# Residue replacements in a nanobody against a DUF2442 domain protein

An arginine on a helix of the target was the most distinctive residue of this site: a long, positively charged side chain facing the third binding loop of the nanobody. Around it lay a strand with a lysine, an aspartate and a glutamate close together, a few leucines, and a loop near the end of the chain. The target was a DUF2442 domain-containing protein from Candidatus Accumulibacter. Every structure and every outcome below was computed, not measured: a model predicted each complex, and its own rating of the interface decided how each replacement ranked. Whether any of these designs binds in reality is unknown.

Target sequence: MESVVRVVPKDGYLLELWFNTGDHRLFDARPYLQKGVFTRLQNVALFKQAYVALDTVCWPGDLDIAPETLFDRSTPLQTD

Starting nanobody sequence: QVQLVESGGGLVQAGGSLRLSCAASGSISSFDTLGWYRQAPGKQRELVAAILSSGRILYADSVKGRFTLSRDNAKNTVYLQMNSLKPEDTAVYYCNVGSLSDYWGQGTQVTVSS

Residues are numbered sequentially along each chain, not by an antibody scheme. In the starting model, the arginine, R30 of the target, met the nanobody's CDR3 through N96, V97, S99 and D102. CDR1 and CDR2 covered the strand residues K10, D11 and E16, while framework residues reached L26, D28, R73 and the loop from T75 to Q78. Each trial below made one replacement in the reference, the best design so far, which at first was the starting nanobody.

## 1. Trial 1: L34->M

Position 34 is in CDR1, and the replacement exchanged one nonpolar side chain for another. It was predicted to diminish binding, so the starting design remained the reference. L34 had no steady contact with the target, and the model gave no trustworthy placement for the M34 variant. The contacts therefore do not explain the loss.

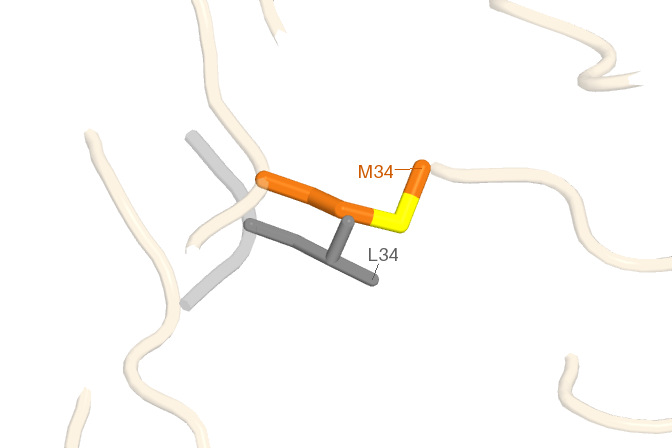
Close-up of L34->M, with the old side chain in gray and the new one in orange; no target residue is close enough to be drawn. In every panel, a dashed line is a polar contact in that particular model; the text goes by what most predictions agree on, which may be fewer bonds.

## 2. Trial 2: N96->H

This CDR3 replacement put a larger, ring-bearing side chain in place of asparagine. The variant was a poorer predicted binder than the reference and was not kept. N96 had hydrogen-bonded to the target's R30; with H96, the model could not place the complex reliably, so no new contacts can be read. Histidine's greater size may have suited the space beside R30 less well.

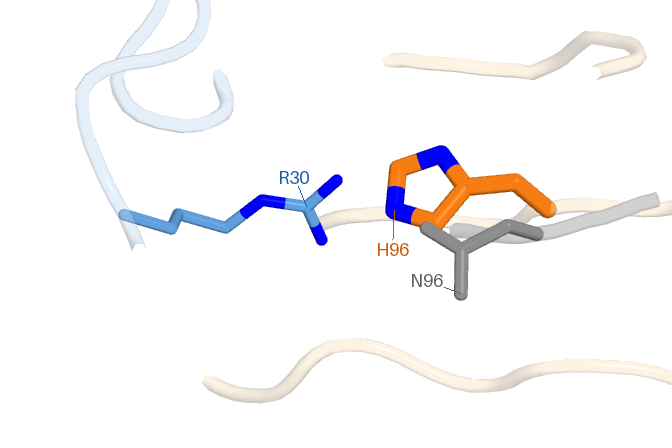
Close-up of N96->H, with the variant laid onto the earlier design's pose and the target's R30 drawn.

## 3. Trial 3: S53->H

At position 53 in CDR2, small serine gave way to histidine. Predicted binding fell, and the reference stayed as it was. S53 had sat against the target's D11 and hydrogen-bonded to it. The H53 model was too uncertain to show what replaced that contact. A likely reason is size, since histidine needs far more room than serine.

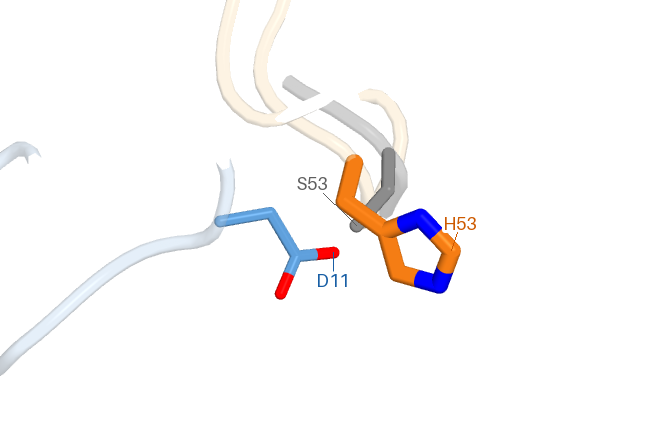
Close-up of S53->H, with the variant laid onto the earlier design's pose and the target's D11 drawn.

## 4. Trial 4: R56->E

This CDR2 replacement reversed the side chain's charge from positive to negative. It was predicted to boost binding, and E56 was carried forward in the new reference. R56 had formed a salt bridge with the target's E16 while lying near K10, which has the same charge as arginine. E56 turned this around, pairing with K10 and lying near the like-charged E16.

One favorable and one unfavorable charge contact were thus present both before and after, so the local exchange alone does not settle the matter. Elsewhere, the nanobody's F31 gained contact with D11 and a backbone hydrogen bond with G12, and T33 came to rest against D11, while S99 lost its backbone hydrogen bond to R30. The balance may have favored a negative partner for K10.

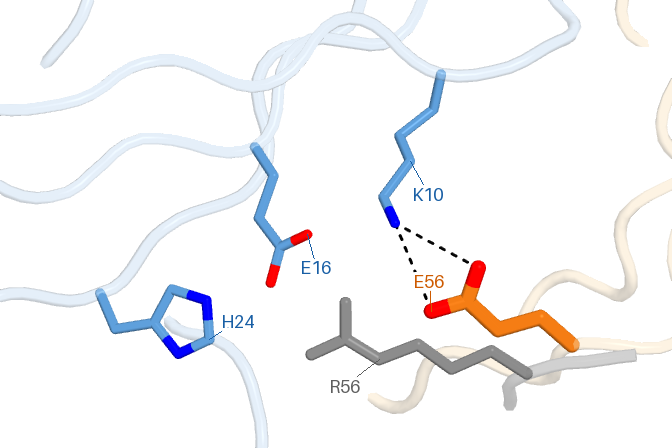
Close-up of R56->E, with the target's K10, E16 and H24 drawn.

## 5. Trial 5: L58->F

Also in CDR2, leucine was replaced by the larger, aromatic phenylalanine. The result was a better predicted binder, and F58 joined E56 in the reference. L58 had touched only L26 of the target, whereas F58 lay against K10, E16, L26 and L77. The broader nonpolar surface probably helped. Y37 also gained a hydrogen bond to R30, and the backbone of S99 regained its own, so the improvement may not belong to the ring alone.

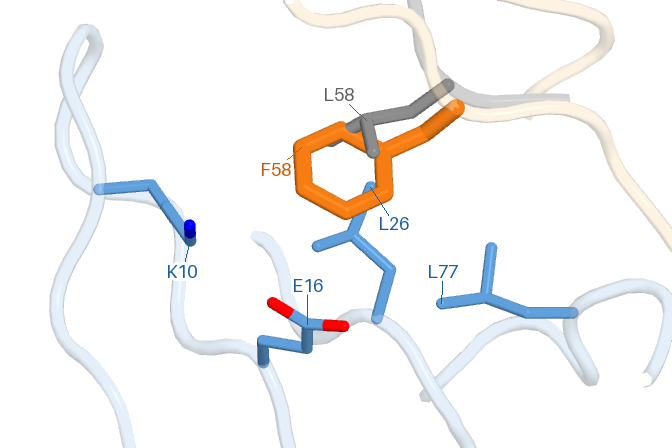
Close-up of L58->F, with the target's K10, E16, L26 and L77 drawn.

## 6. Trial 6: S99->T

In CDR3, serine was replaced by threonine, which is slightly larger but keeps the hydroxyl group. Predicted binding was essentially unchanged, and the reference kept S99. Both residues used their backbone to hydrogen-bond to the target's R30. Because that contact did not depend on the side chain, a small change there would be expected to matter little.

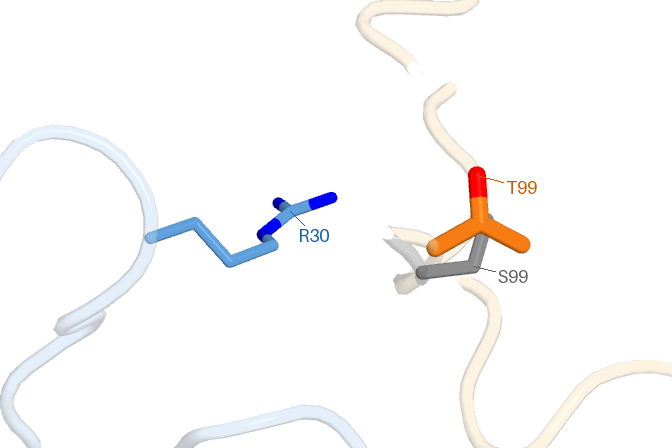
Close-up of S99->T, with the target's R30 drawn.

## 7. Trial 7: L100->Y

This replacement placed a large aromatic residue at CDR3 position 100. It was predicted to diminish binding severely and was discarded. L100 had rested against the target's Y13 and Q42. In the variant, the nanobody took up a different pose, and Y100 had no steady contact with the target. Tyrosine's bulk may have been incompatible with the original arrangement.

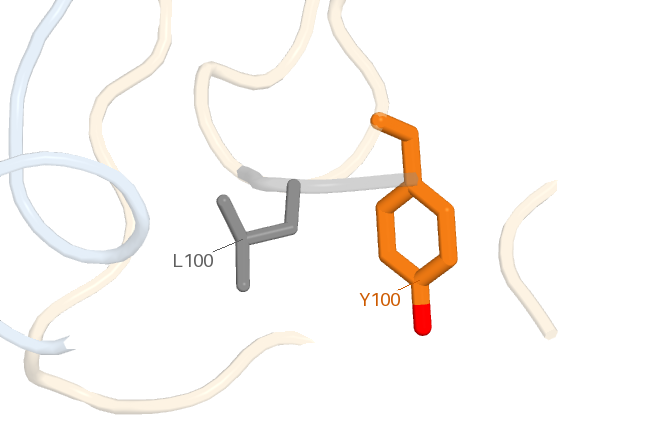
Close-up of L100->Y, with the old binder laid onto the new pose; no target residue is close enough to be drawn.

## 8. Trial 8: L100->A

The same CDR3 leucine was next replaced by alanine, a much smaller nonpolar residue. This variant ranked level with the reference, which kept L100. A100 still touched Y13 but no longer reached Q42, and the backbone of S99 lost its hydrogen bond to R30. Despite those losses, the prediction did not move appreciably, which suggests that a small nonpolar side chain was tolerated here.

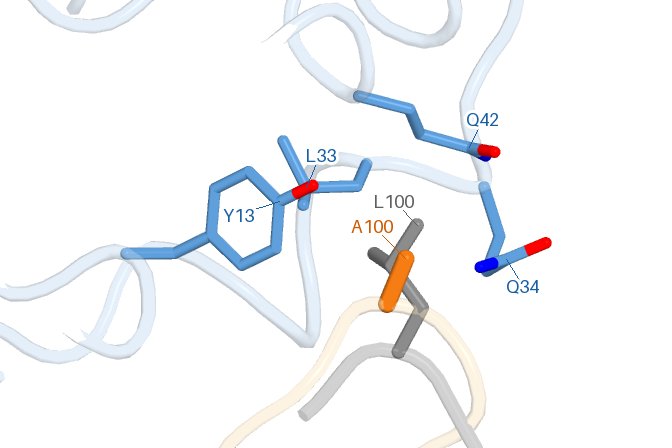
Close-up of L100->A, with the target's Y13, L33, Q34 and Q42 drawn.

## 9. Trial 9: L52->N

At CDR2 position 52, nonpolar leucine was exchanged for polar asparagine. The variant was a much poorer predicted binder, and L52 stayed in the reference. L52 had lain against K10 and D11 of the target. N52 kept contact with D11 and hydrogen-bonded to its backbone, but contact with K10 disappeared. The S53 hydrogen bond to D11 and the backbone hydrogen bonds from V97 and S99 to R30 were lost too. The new polar contact apparently did not make up for the missing nonpolar side chain.

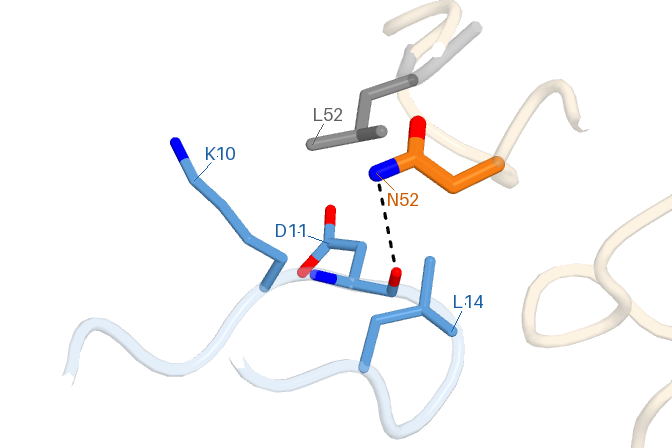
Close-up of L52->N, with the target's K10, D11 and L14 drawn.

## 10. Trial 10: Y59->L

Here the aromatic Y59, at the end of CDR2, was replaced by leucine. Predicted binding dropped sharply, and the replacement was not adopted. In the reference, Y59 had made only slight contact with the target's P76, L77 and Q78. L59 had no steady contact, and the whole nanobody settled in a different pose. Such light contacts do not account for so large a loss.

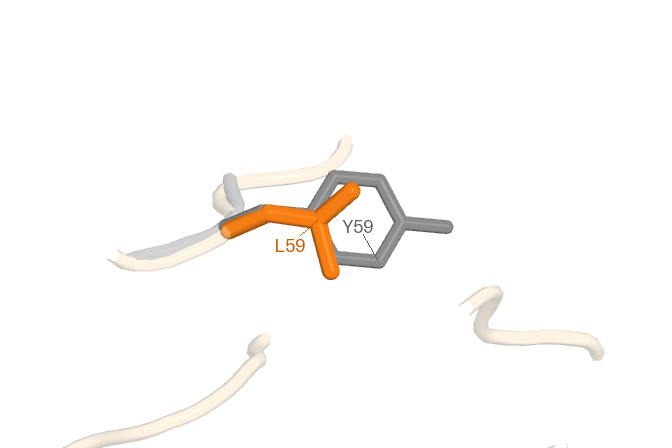
Close-up of Y59->L, with the old binder laid onto the new pose; no target residue is close enough to be drawn.

## 11. Trial 11: E56->L

This replacement returned to CDR2 position 56, exchanging the negative charge for a nonpolar side chain. It was predicted to diminish binding by a wide margin, so E56 was retained. E56 had formed a salt bridge with K10 while lying near E16. No dependable model was obtained for L56, but leucine has no charge with which to pair with K10, a plausible reason for the drop.

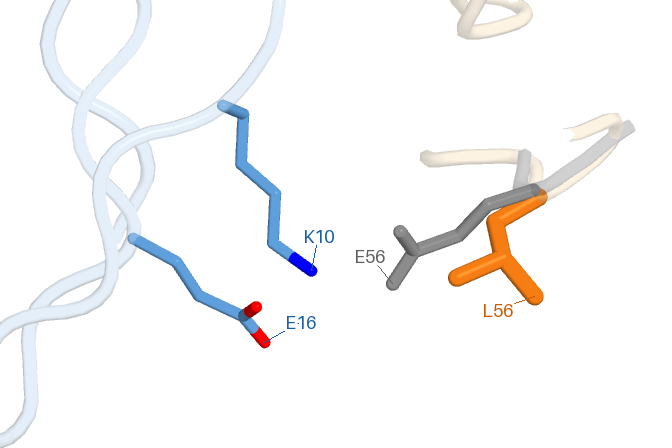
Close-up of E56->L, with the variant laid onto the earlier design's pose and the target's K10 and E16 drawn.

## 12. Trial 12: L52->D

Leucine 52 was this time replaced by negatively charged aspartate. The variant was a far poorer predicted binder, and the reference did not change. The contacts of L52 with K10 and D11 gave way to a single notable feature, D52 lying close to D11 of the target. Two negative charges near each other would be expected to repel.

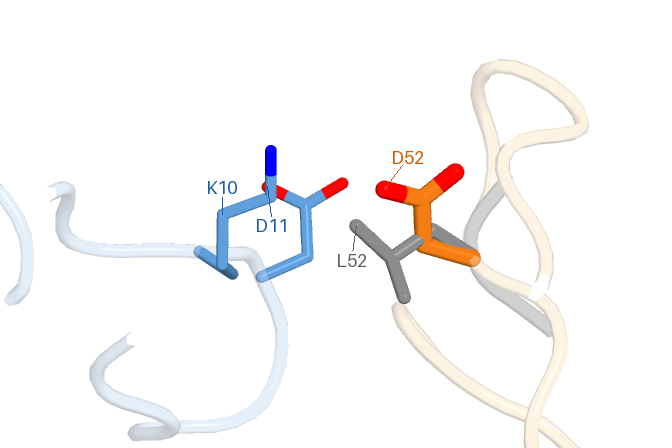
Close-up of L52->D, with the target's K10 and D11 drawn.

## 13. Trial 13: L52->E

Glutamate, also negative but longer, was then placed at position 52. It too was predicted to diminish binding, though not as drastically as aspartate, and L52 remained. E52 still touched K10 and D11, and it added a salt bridge with K10 and a hydrogen bond to the backbone of D11. It also brought its charge close to that of D11. The added polar contacts evidently did not outweigh the cost, which may lie in that like charge and the lost nonpolar character.

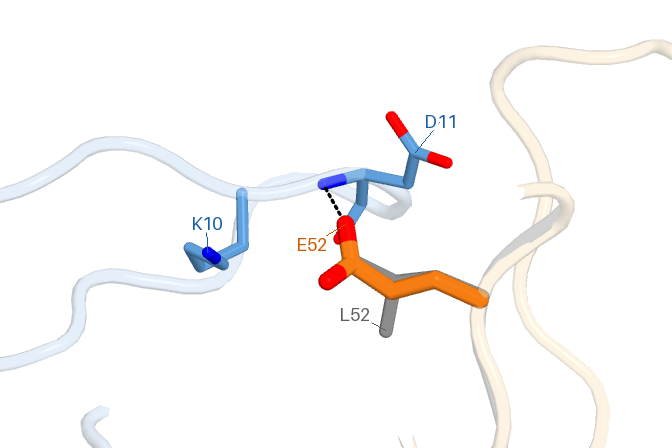
Close-up of L52->E, with the target's K10 and D11 drawn.

## 14. Trial 14: F58->R

At CDR2 position 58, the aromatic ring was replaced by a long, positively charged side chain. Predicted binding was greatly reduced, and F58 was kept. F58 had covered K10, E16, L26 and L77 of the target. The model offered no reliable placement for R58. A charged group would probably suit L26 and L77 poorly, and K10 carries the same charge.

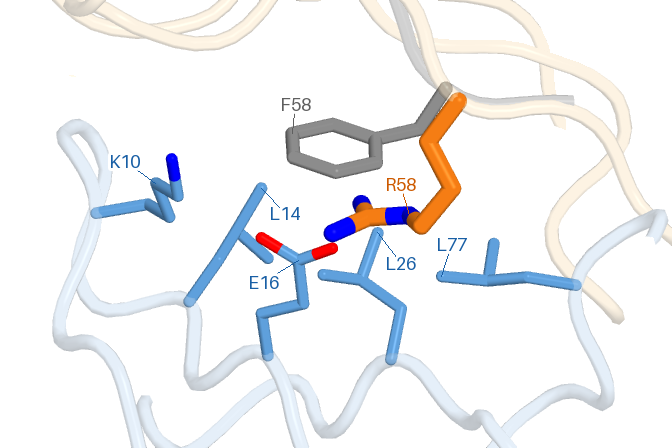
Close-up of F58->R, with the variant laid onto the earlier design's pose and the target's K10, L14, E16, L26 and L77 drawn.

## 15. Trial 15: E56->G

Glycine, which has no side chain beyond a hydrogen, was tried in place of E56. This gave a poorer predicted binder, and the reference kept glutamate. The salt bridge with K10 was gone; the nanobody adopted a different pose in which G56 only grazed H24, L77 and Q78. Losing the negative partner of K10 probably contributed.

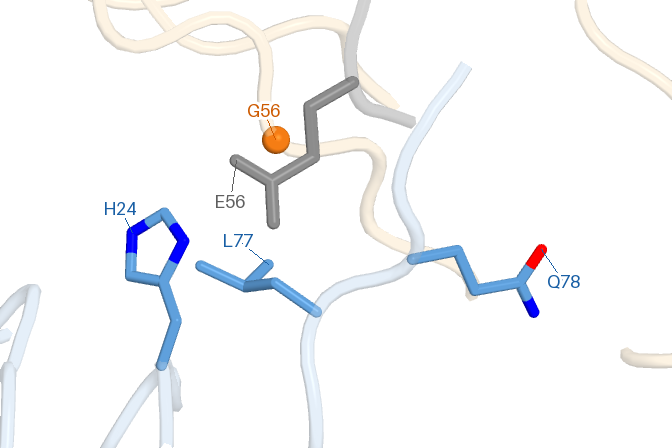
Close-up of E56->G, with the old binder laid onto the new pose and the target's H24, L77 and Q78 drawn.

## 16. Trial 16: T33->I

In CDR1, polar threonine was replaced by the nonpolar, slightly larger isoleucine. The variant was predicted to boost binding, and I33 entered the reference beside E56 and F58. T33 had touched D11, whereas I33 lay against G12, L14 and R30 of the target. D32 also gained contact with G12. In exchange, V97 and S99 lost their backbone hydrogen bonds to R30. The nonpolar match with L14 may have more than repaid that loss.

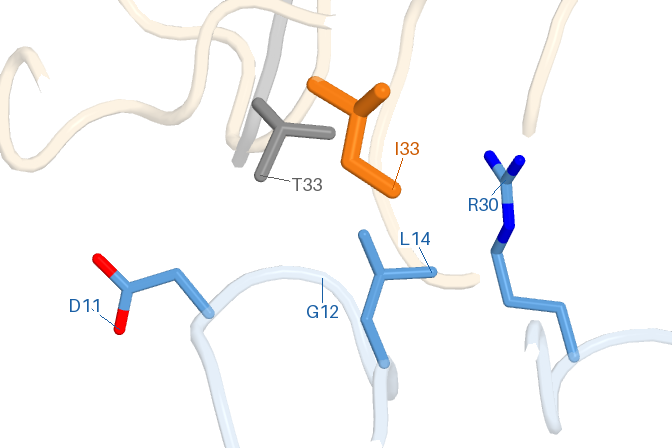
Close-up of T33->I, with the target's D11, G12, L14 and R30 drawn.

## 17. Trial 17: S99->Y

Position 99 in CDR3 was revisited, with tyrosine replacing serine. Predicted binding declined, and S99 stayed. In the current reference, S99 had only light contact with Y13 and R30. Y99 formed a backbone hydrogen bond to R30, yet the salt bridge between D102 and R30 was lost, as were the contacts of I33 with R30 and D32 with G12. Tyrosine's size may have disturbed these neighbors.

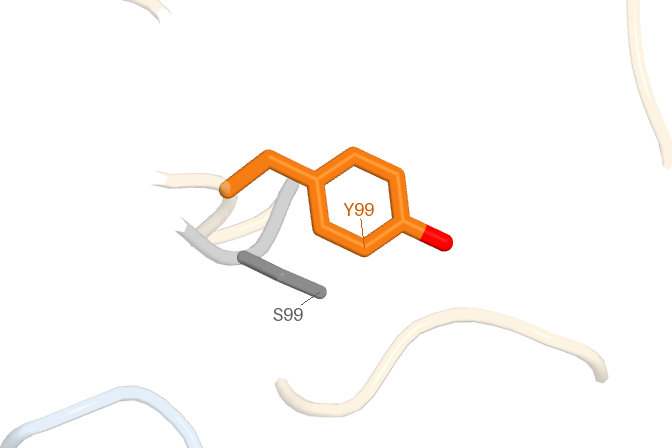
Close-up of S99->Y; no target residue is close enough to be drawn.

## 18. Trial 18: F58->N

Asparagine, small and polar, took the place of F58. The outcome was a much poorer predicted binder, and F58 was retained. Of the target residues F58 had covered, only L26 was still touched by N58; contact with K10, E16 and L77 was gone. The loss fits a need for a large nonpolar side chain.

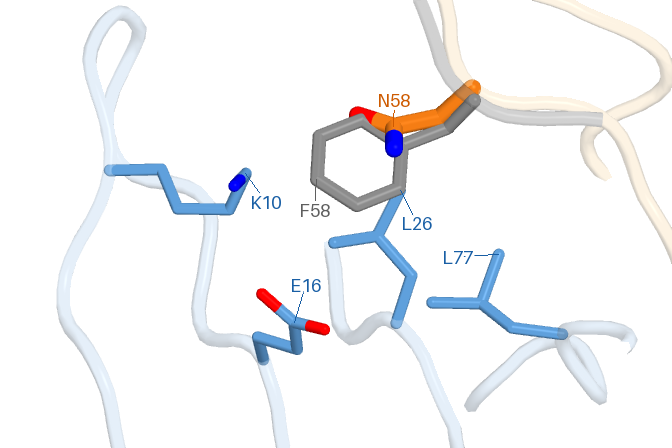
Close-up of F58->N, with the target's K10, E16, L26 and L77 drawn.

## The best design

The best design carried T33->I, R56->E and L58->F together. It was a far better predicted binder than the starting nanobody, although the model was only moderately confident in its interface.

Final nanobody sequence: QVQLVESGGGLVQAGGSLRLSCAASGSISSFDILGWYRQAPGKQRELVAAILSSGEIFYADSVKGRFTLSRDNAKNTVYLQMNSLKPEDTAVYYCNVGSLSDYWGQGTQVTVSS

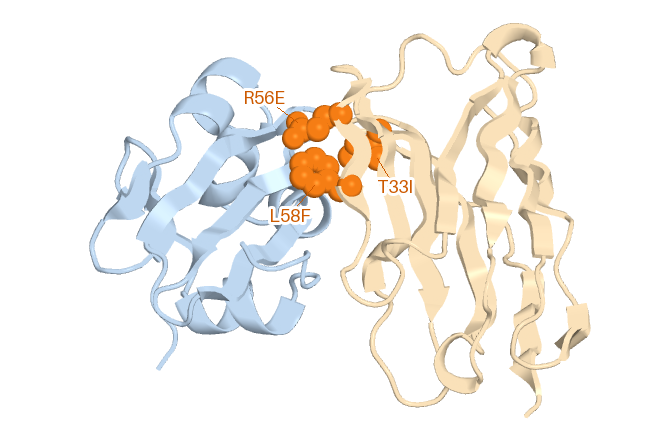
The whole final complex, with the target in pale blue, the binder in pale orange, and the side chains that differ from the start shown as orange spheres.

## What this target wants from a binder

The predictions favored a CDR2 that combined nonpolar cover with one well-placed negative charge. At position 58, a large aromatic side chain over K10, E16, L26 and L77 did best: phenylalanine surpassed leucine, while arginine and asparagine were much worse. At position 56, glutamate opposite K10 was preferred to arginine, leucine and glycine. That charge did not transfer to position 52, where leucine outranked asparagine, aspartate and glutamate, even when glutamate paired with K10. Nonpolar character there, and no negative charge beside D11, was the safer choice.

In CDR1, a nonpolar isoleucine at position 33, against G12 and L14, was favored over threonine. In CDR3, the contacts with R30 were best left undisturbed. N96 was preferred to histidine, and position 99 accepted serine or threonine but not bulky tyrosine. Position 100 accepted leucine or alanine, whereas tyrosine there went with a changed pose.

Some lessons are thinner, resting on one replacement each. Serine at position 53, beside D11, was favored over histidine; Y59 and L34 were also best kept, for reasons the contacts do not reveal. D102, which paired with R30, and the framework residues at the edge of the interface were never varied, so their importance remains an inference from the model.